Editing a nanobody against an isochorismatase family protein

The starting design was a 122-residue nanobody modelled against an isochorismatase family protein from Oenococcus oeni, of which the sequence shown may be one domain. Every structure and effect reported here was computed, not measured.

Target: MSEALIVIDMQNGLEDVYQRKQLINNINKRIDQYRSKRKPLVFLQHIDENMPVFSREWSLFDDLHNQATDRYFNKYRPDSFYQTGLESFLKLNKISSIELCGAQTEYCVDTTIRAAFLSGLSNLGSKRWIFHL

Starting binder: QVQLVESGGGLVQAGGSLRLSCAASGRTLRILAVGWFRQAPGKERDIVAAIQRNDGYTYYADSVKGRFTISRDNAKNTVYLQMNSLKPEDTAVYYCNAQVIEYVNYRKAGSWGQGTQVTVSS

Predicted complex (target, then binder):
Amino acid sequence: MSEALIVIDMQNGLEDVYQRKQLINNINKRIDQYRSKRKPLVFLQHIDENMPVFSREWSLFDDLHNQATDRYFNKYRPDSFYQTGLESFLKLNKISSIELCGAQTEYCVDTTIRAAFLSGLSNLGSKRWIFHL
Amino acid sequence: QVQLVESGGGLVQAGGSLRLSCAASGRTLRILAVGWFRQAPGKERDIVAAIQRNDGYTYYADSVKGRFTISRDNAKNTVYLQMNSLKPEDTAVYYCNAQVIEYVNYRKAGSWGQGTQVTVSS
């Protein structure tokens, strides 16, 4: 378990994600574990023409175990660090290790792995990655 | 249950300013984000600005960038929209919407206020 869990793009506009129900269940287990240990939970929400802010498509999946007190950032690019305040949040809270998970748009999760300075490769289907920063 | 009440609308001349308030009551700890929307006669309801609860992250529609500022006062459970350099095309009914989560089933739903009229005369 890392110091924080970063959940990427678990939004209704991505409803055609392969095995969506299984993905949500697996991510919820990680969310519940981090919450039980009182570790930070951070959610990234992508905004584009198909998922405008405050739309149903932009909103997180109903089944996802997020809470209003969790941390939220919007992003306009696949890189979750680009102009989102995520890096600043991690530094301010002295977070030196993170776990990444999220919807299987290889595009967004993979780009975020690269921005986390590992030339990170996809995991074997769990869609989670652990980084020491 | 979350109730929202908008206030601060009125008549103002072009170039003027108004400050709208969206006061939330009830289960306000379930609010994820608050947005301001506007609807002119015969047009669709459009987002104007939004603010997320915990990080103050803000969004602005292109038509209002640099003129409008969204902010919140957590102690008062109130979100503000400062509207400067107002134009006749800003004339609309302004609504706030709170995105709210139900913890029993994790459903996300919007809660709307009743709206406040803003009229900008030339």

Residues are numbered sequentially along each chain, not by an antibody scheme.

The nanobody used its framework and all three binding loops, CDR1 to CDR3. Its Ala33, Phe37, Ile47, Ala50 and Gln99 gathered around Phe54, in a loop of the target. CDR2 lay along the target from Ala68 to Asn74, where a loop runs into a strand. CDR3 covered the target from Ser59 to Asn66, with binder Lys108 hydrogen bonding to the backbone there. Each round edited the parent sequence, meaning the best design up to that point.

Round 1. With Q99Y in CDR3, the binder was predicted to fall far short of the parent sequence. Gln99 had rested against target Phe54 and hydrogen bonded to Ser59. The variant could not be placed reliably, so it offered no contacts to compare. The larger, stiffer tyrosine may have been hard to fit in this particular sequence.

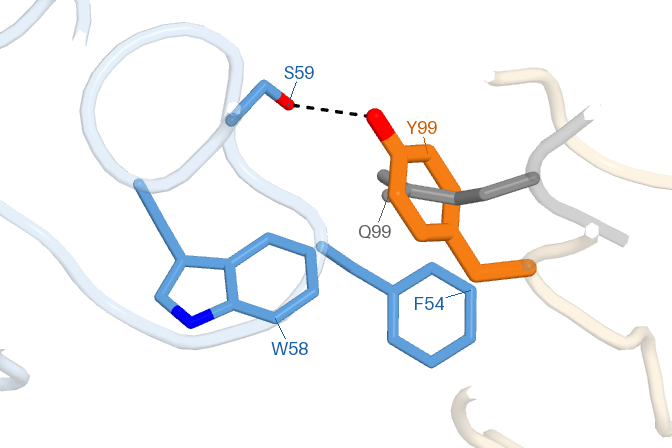
Q99Y beside target Phe54, Trp58 and Ser59, with the old side chain gray, the new one orange and target residues blue. In every panel, a dashed line is a polar contact in that particular model; a bond that most other predictions lack is treated as absent in the text.

Round 2. The CDR2 edit Y57F had a favorable effect on predicted binding. Tyr57 had touched target Asn74, whereas Phe57 also reached target Ile47. Nearby, binder Gln52 gained hydrogen bonds to target Gln45 and Asn74, and binder Asp55 met target Tyr72, although binder Asn54 lost its bond to the target's Thr69 backbone. Removing the hydroxyl probably suited the ring to its nonpolar isoleucine neighbor. The edit was carried forward.

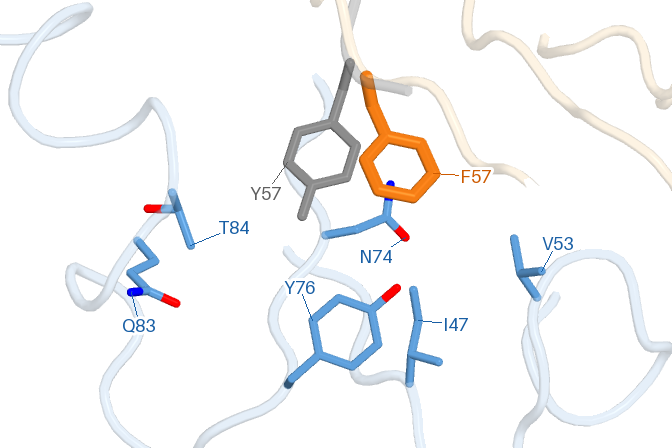
Y57F with target Ile47, Val53, Asn74 and Tyr76.

Round 3. For the binder carrying Q99Y, now alongside Phe57, the modelled association was strongly disfavored relative to the parent sequence. Gln99 had still contacted target Phe54 and Ser59, and replacing it again left no dependable binding arrangement. The change in CDR2 had not been enough to accommodate this tyrosine.

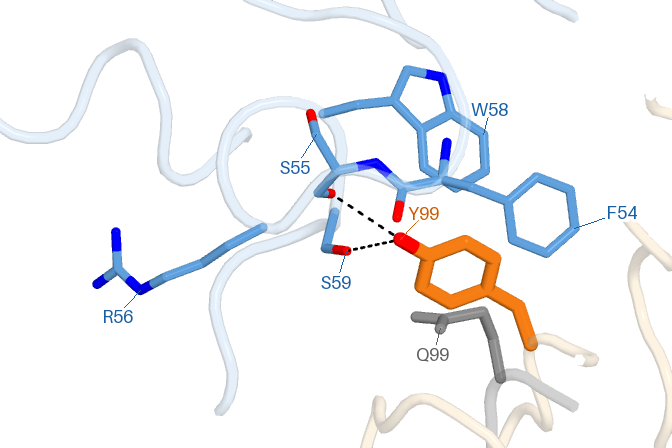
Q99Y with target Phe54, Ser55, Arg56, Trp58 and Ser59.

Round 4. After F57E/R107H, the expected affinity was much lower. In CDR2, Phe57 had lain against target Ile47 and Asn74, while Arg107 in CDR3 only grazed target Asp62. The variant's placement was uncertain. Putting a charged glutamate on a partly nonpolar patch seemed the likelier cause, but neither edit was tested alone.

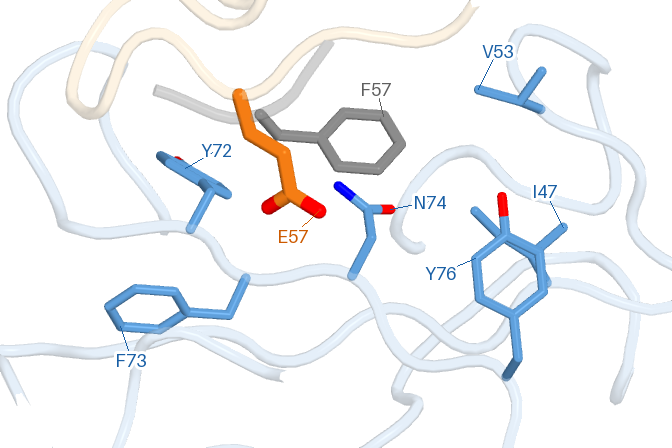
F57E laid onto the earlier design's pose, near target Ile47, Val53, Asn74 and Tyr76.

Round 5. According to the prediction, Y106S made the binder far worse at holding the target. Tyr106 in CDR3 had leaned on target His65, and the serine variant found no convincing fit. Serine retains a hydroxyl but lacks the ring's reach and surface, which suggested that the ring supported this contact or the shape of the loop.

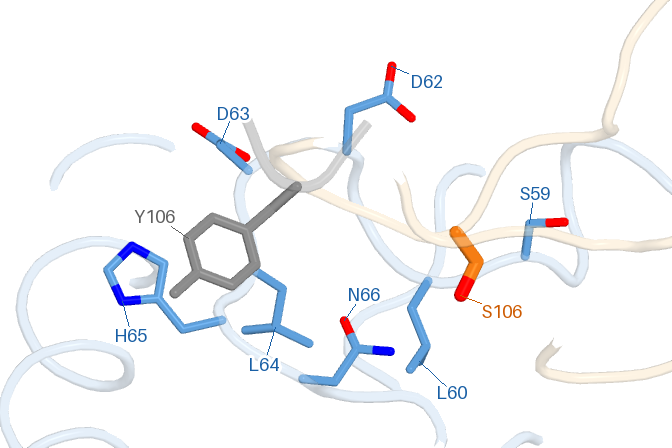
Y106S laid onto the earlier design's pose, near target Leu64, His65 and Asn66.

Round 6. With N54S in CDR2, the binder roughly matched the parent sequence in predicted binding. Asn54 had hydrogen bonded to the target's Ala68 backbone and, through its own backbone, to target Arg71. Serine instead touched target Arg71 and Tyr72 and bonded to the latter's backbone, while binder Asp55 stopped packing against Tyr72. This looked like an even exchange, and Asn54 stayed.

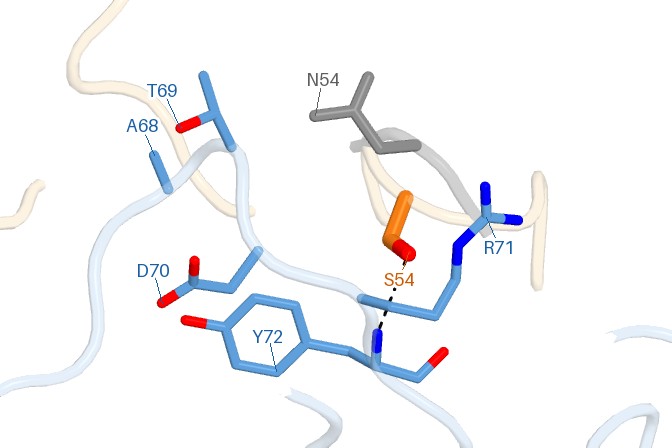
N54S with the target stretch from Ala68 to Tyr72.

Round 7. The computed effect of A33M, in CDR1, was favorable for binding. Alanine had reached only target Phe54, but methionine extended to Val53 and Trp58 as well. A long, flexible, nonpolar side chain plausibly filled this hydrophobic patch better than a methyl group could. That apparently outweighed losing the contact of binder Leu32 with target Ala68 and the bond from binder Gln52 to target Gln45. Met33 joined Phe57 in the parent sequence.

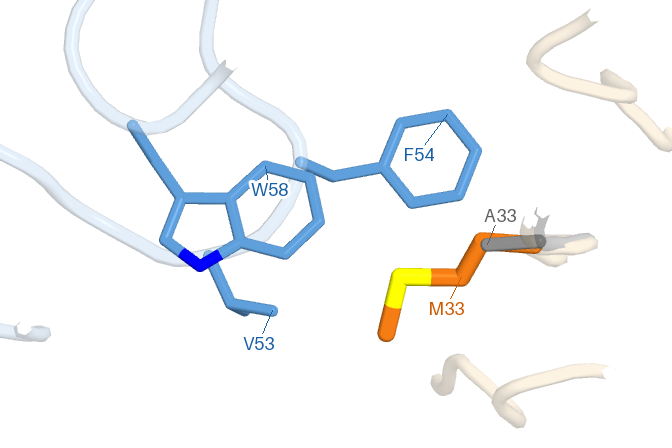
A33M with target Val53, Phe54 and Trp58.

Round 8. For the binder carrying G35D, association was predicted to be heavily disfavored. Gly35 in CDR1 had sat just within reach of target Phe54, and the variant had no trustworthy placement. Aspartate probably brought bulk and charge into a tight, nonpolar space. Even a position with little contact may have little room to change.

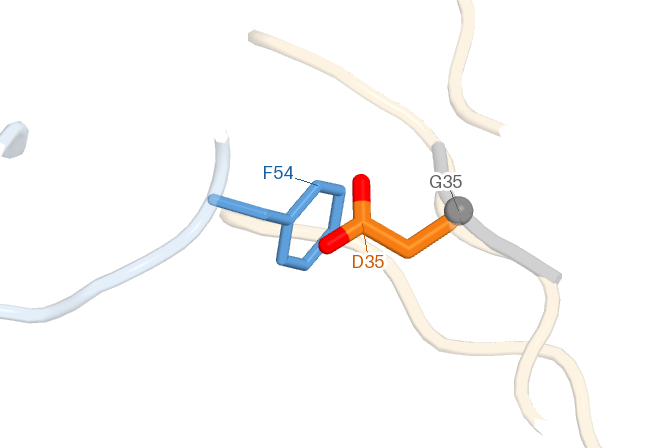
G35D laid onto the earlier design's pose, beside target Phe54.

Round 9. After R30L in CDR1, the predicted affinity was about the same. Arginine and leucine each only brushed target Ala68, suggesting that neither charge nor hydrophobicity mattered much at this edge. Binder Asn54 lost its bond to the Ala68 backbone without evident cost. The edit was not kept.

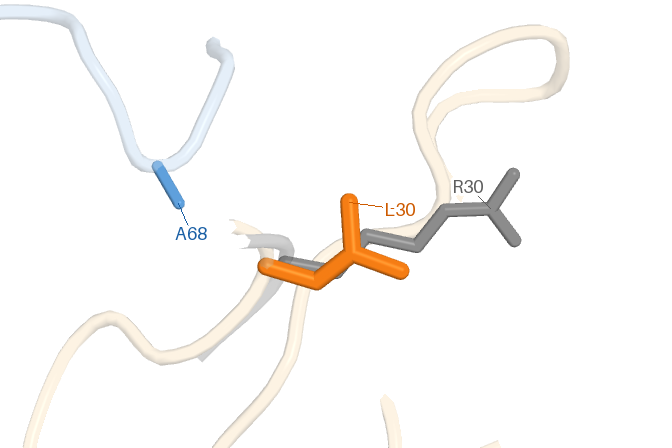
R30L beside target Ala68.

Round 10. The prediction for D55G/Q99Y was a much poorer hold on the target. Asp55 in CDR2 had packed against target Arg71 and Tyr72, forming a salt bridge with the first and a hydrogen bond to the backbone of the second. Binder Gln99 had touched target Phe54 and bonded to its backbone. No reliable complex emerged for the variant. Glycine would remove the charge pairing and could loosen CDR2, but its effect could not be separated from the tyrosine's.

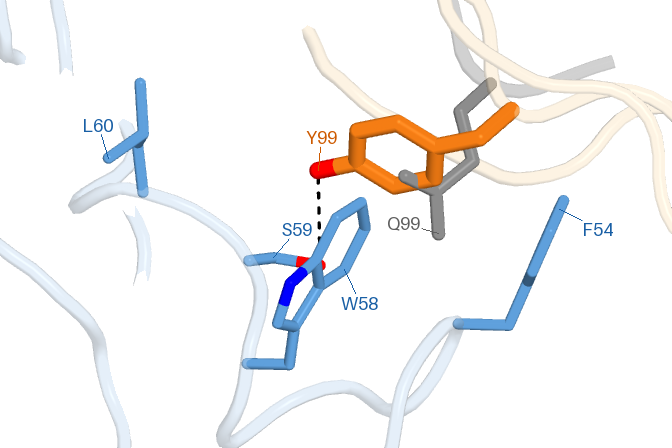
Q99Y with target Phe54, Trp58, Ser59 and Leu60.

Round 11. With Y103F in CDR3, the modelled binder performed much like the parent sequence. Either ring rested on target Gln67, so the hydroxyl seemed dispensable here, and Tyr103 remained. The same chemical change had helped at binder position 57, where it came with a new nonpolar contact.

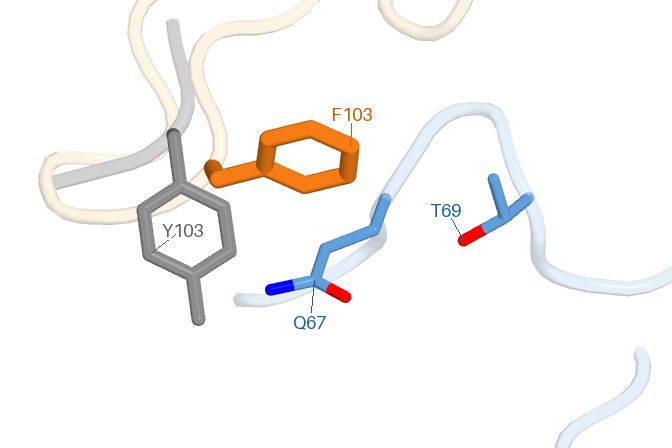
Y103F with target Gln67 and Thr69.

Round 12. The CDR3 edit I101L was unfavorable for predicted binding. Isoleucine had contacted target Asn66, Gln67 and Ala68, and leucine missed Ala68. Binder Ala50, Tyr103 and Tyr106 also came away from target Phe54, Gln67 and His65, respectively, although binder Leu32 gained Ala68 and binder Gln99 gained Trp58. Moving the side chain's branch outward by one carbon may have shifted how the surrounding surface sat. Ile101 was retained.

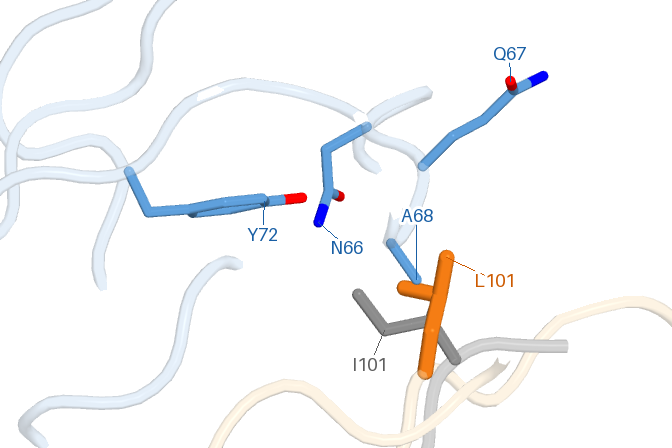
I101L with target Asn66, Gln67, Ala68 and Tyr72.

Round 13. For the binder carrying L29F, the computed association was on par with that of the parent sequence. At this CDR1 position, both side chains made only glancing contact with target Ala68 and Thr69. The larger ring apparently found nothing more to cover, and it was not adopted.

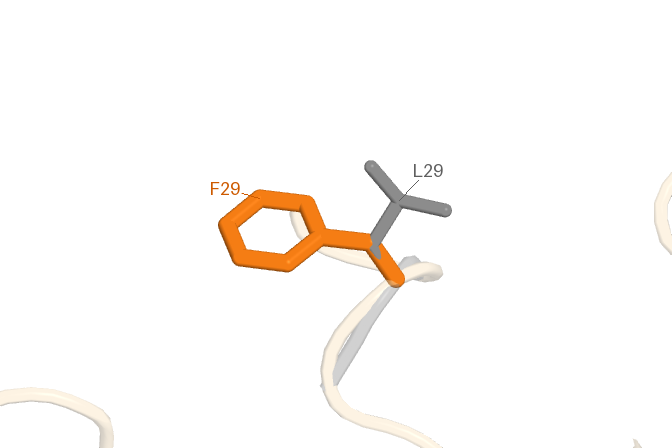
L29F, with no target residue close enough to be drawn.

Round 14. After N54Y in CDR2, the expected affinity was essentially unchanged. The asparagine's hydrogen bond to the target's Ala68 backbone gave way to tyrosine packing against target Thr69. Together with the earlier serine, this suggested a tolerant position where different side chains found comparable contacts. Asn54 again stayed.

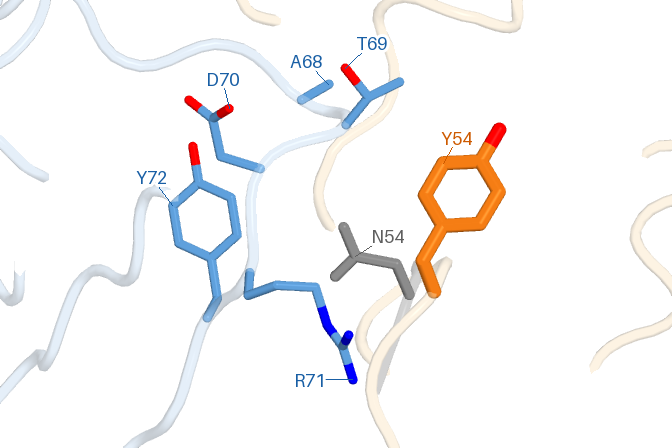
N54Y with the target stretch from Ala68 to Tyr72.

Round 15. According to the prediction, L32I/Q99Y made the binder better at holding the target. In CDR1, Ile32 kept leucine's contact with target Tyr72 and added Ala68. In CDR3, Gln99 had touched target Phe54 and bonded to its backbone, whereas Tyr99 lay against Phe54, Trp58 and Ser59 and hydrogen bonded to Ser59 and the Leu60 backbone. A ring with a polar tip could serve both the aromatic and polar parts of that site. Elsewhere, binder Gln52 bonded to the target's Tyr72 backbone, and binder Phe57 and Lys108 reached target Tyr76 and Phe61, respectively. Binder Asn54 lost its bond to Ala68, and binder Tyr103 left Gln67. Since every earlier Q99Y variant had fared badly, tyrosine seemed to depend on its surroundings, perhaps Ile32, or Met33 with Asp55 intact. Neither edit was isolated in this parent sequence, and both were carried forward.

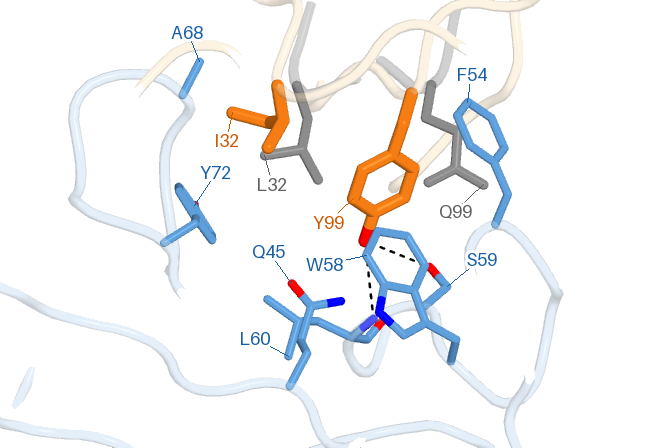
L32I/Q99Y with target Phe54, Trp58, Ser59, Leu60, Ala68 and Tyr72.

Round 16. With R107K in CDR3, the binder was predicted to do about as well as the new parent sequence. Both side chains are positively charged, and both merely skimmed target Asp62, so the swap probably changed little that the target encountered. Arg107 remained.

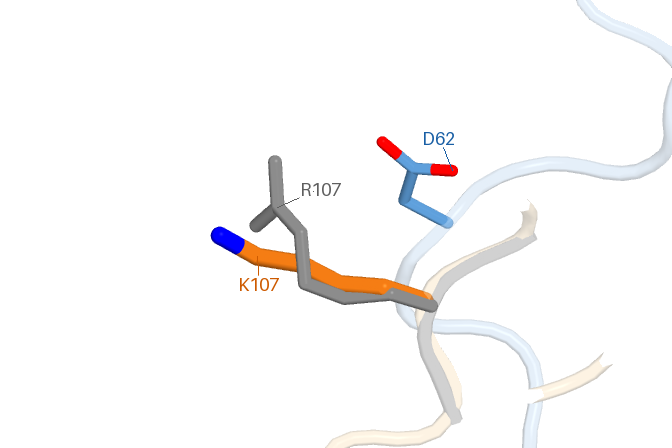
R107K beside target Asp62.

Round 17. The modelled effect of G110F, in CDR3, was neutral for binding. Glycine had made no consistent contact, while phenylalanine touched target Phe54, Ser55, Arg56 and Ser59. However, binder Met33 lost target Val53, and binder Phe57 lost target Tyr76. Those losses may have cancelled the local gain, and the edit was set aside.

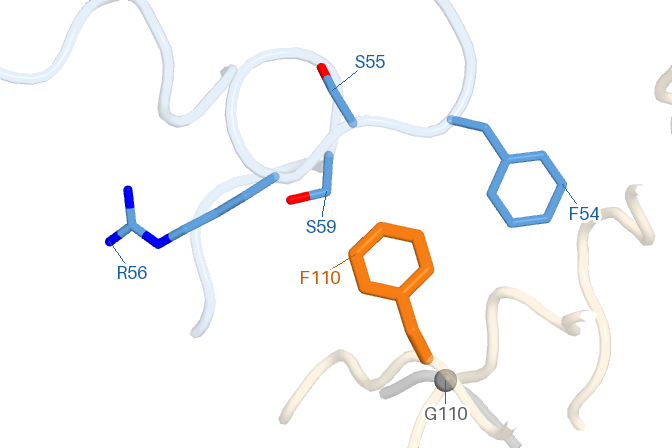
G110F with target Phe54, Ser55, Arg56 and Ser59.

Round 18. For the binder carrying I101V in CDR3, predicted association was about level with that of the parent sequence. Isoleucine had packed against target Asn66, Gln67 and Tyr72, while the shorter valine only grazed Asn66, Gln67 and Ala68. The contacts did not explain why this cost so little. Valine shares isoleucine's branch next to the backbone, which leucine lacks, so shape may have mattered more than reach. Ile101 stayed.

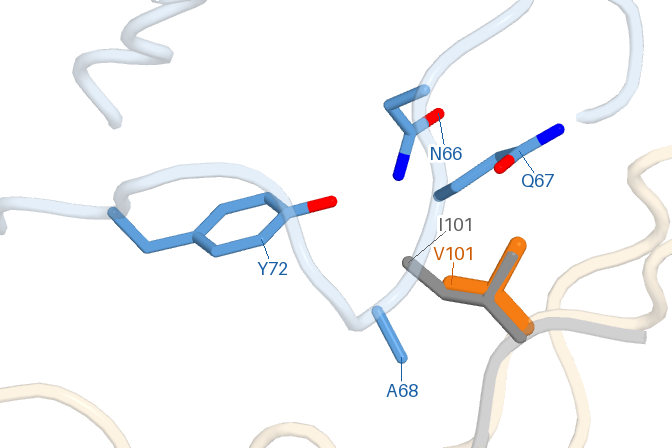
I101V with target Asn66, Gln67, Ala68 and Tyr72.

The best design overall came from round 15 and carried L32I/A33M/Y57F/Q99Y. It was predicted to bind far better than the starting design, with a confidently modelled interface.

Final binder: QVQLVESGGGLVQAGGSLRLSCAASGRTLRIIMVGWFRQAPGKERDIVAAIQRNDGFTYYADSVKGRFTISRDNAKNTVYLQMNSLKPEDTAVYYCNAYVIEYVNYRKAGSWGQGTQVTVSS

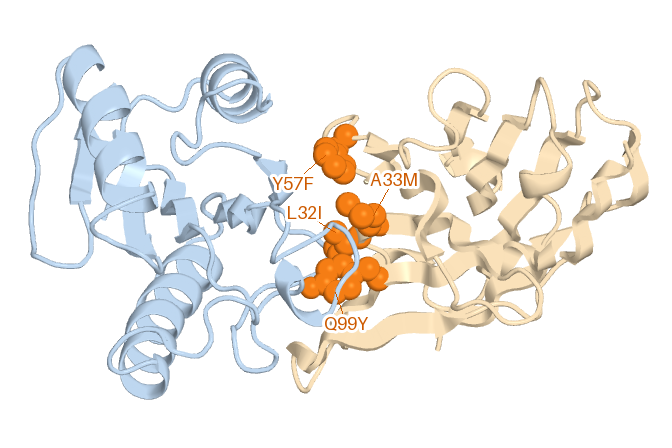
The whole final complex, with the target pale blue, the binder pale orange and the side chains of L32I/A33M/Y57F/Q99Y as orange spheres.

Against this target, the predictions favored a nonpolar enclosure for its Phe54. Binder Met33 covered that ring along with target Val53 and Trp58, supported by binder Phe37, Ile47 and Ala50. Binder Tyr99 added aromatic packing and hydrogen bonds, but was favored only in a sequence that also held Ile32, Met33 and Asp55. In CDR2, the predictions preferred a plain aromatic ring at position 57, facing target Ile47, Asn74 and Tyr76. In CDR3, they favored tyrosine over serine at 106 and a beta-branched side chain, isoleucine or valine, at 101. Binder Gln52 and Lys108 supplied hydrogen bonds to the target's strand and loop, although neither was tested by an edit.

The predictions argued against aspartate at binder position 35, leucine at 101, and the pairs F57E/R107H and D55G/Q99Y. The edits tried singly at binder positions 29, 30, 54, 103, 107 and 110 made little difference. Overall, they favored well-fitted nonpolar side chains on the target's hydrophobic patches, with new negative charge kept away from those surfaces.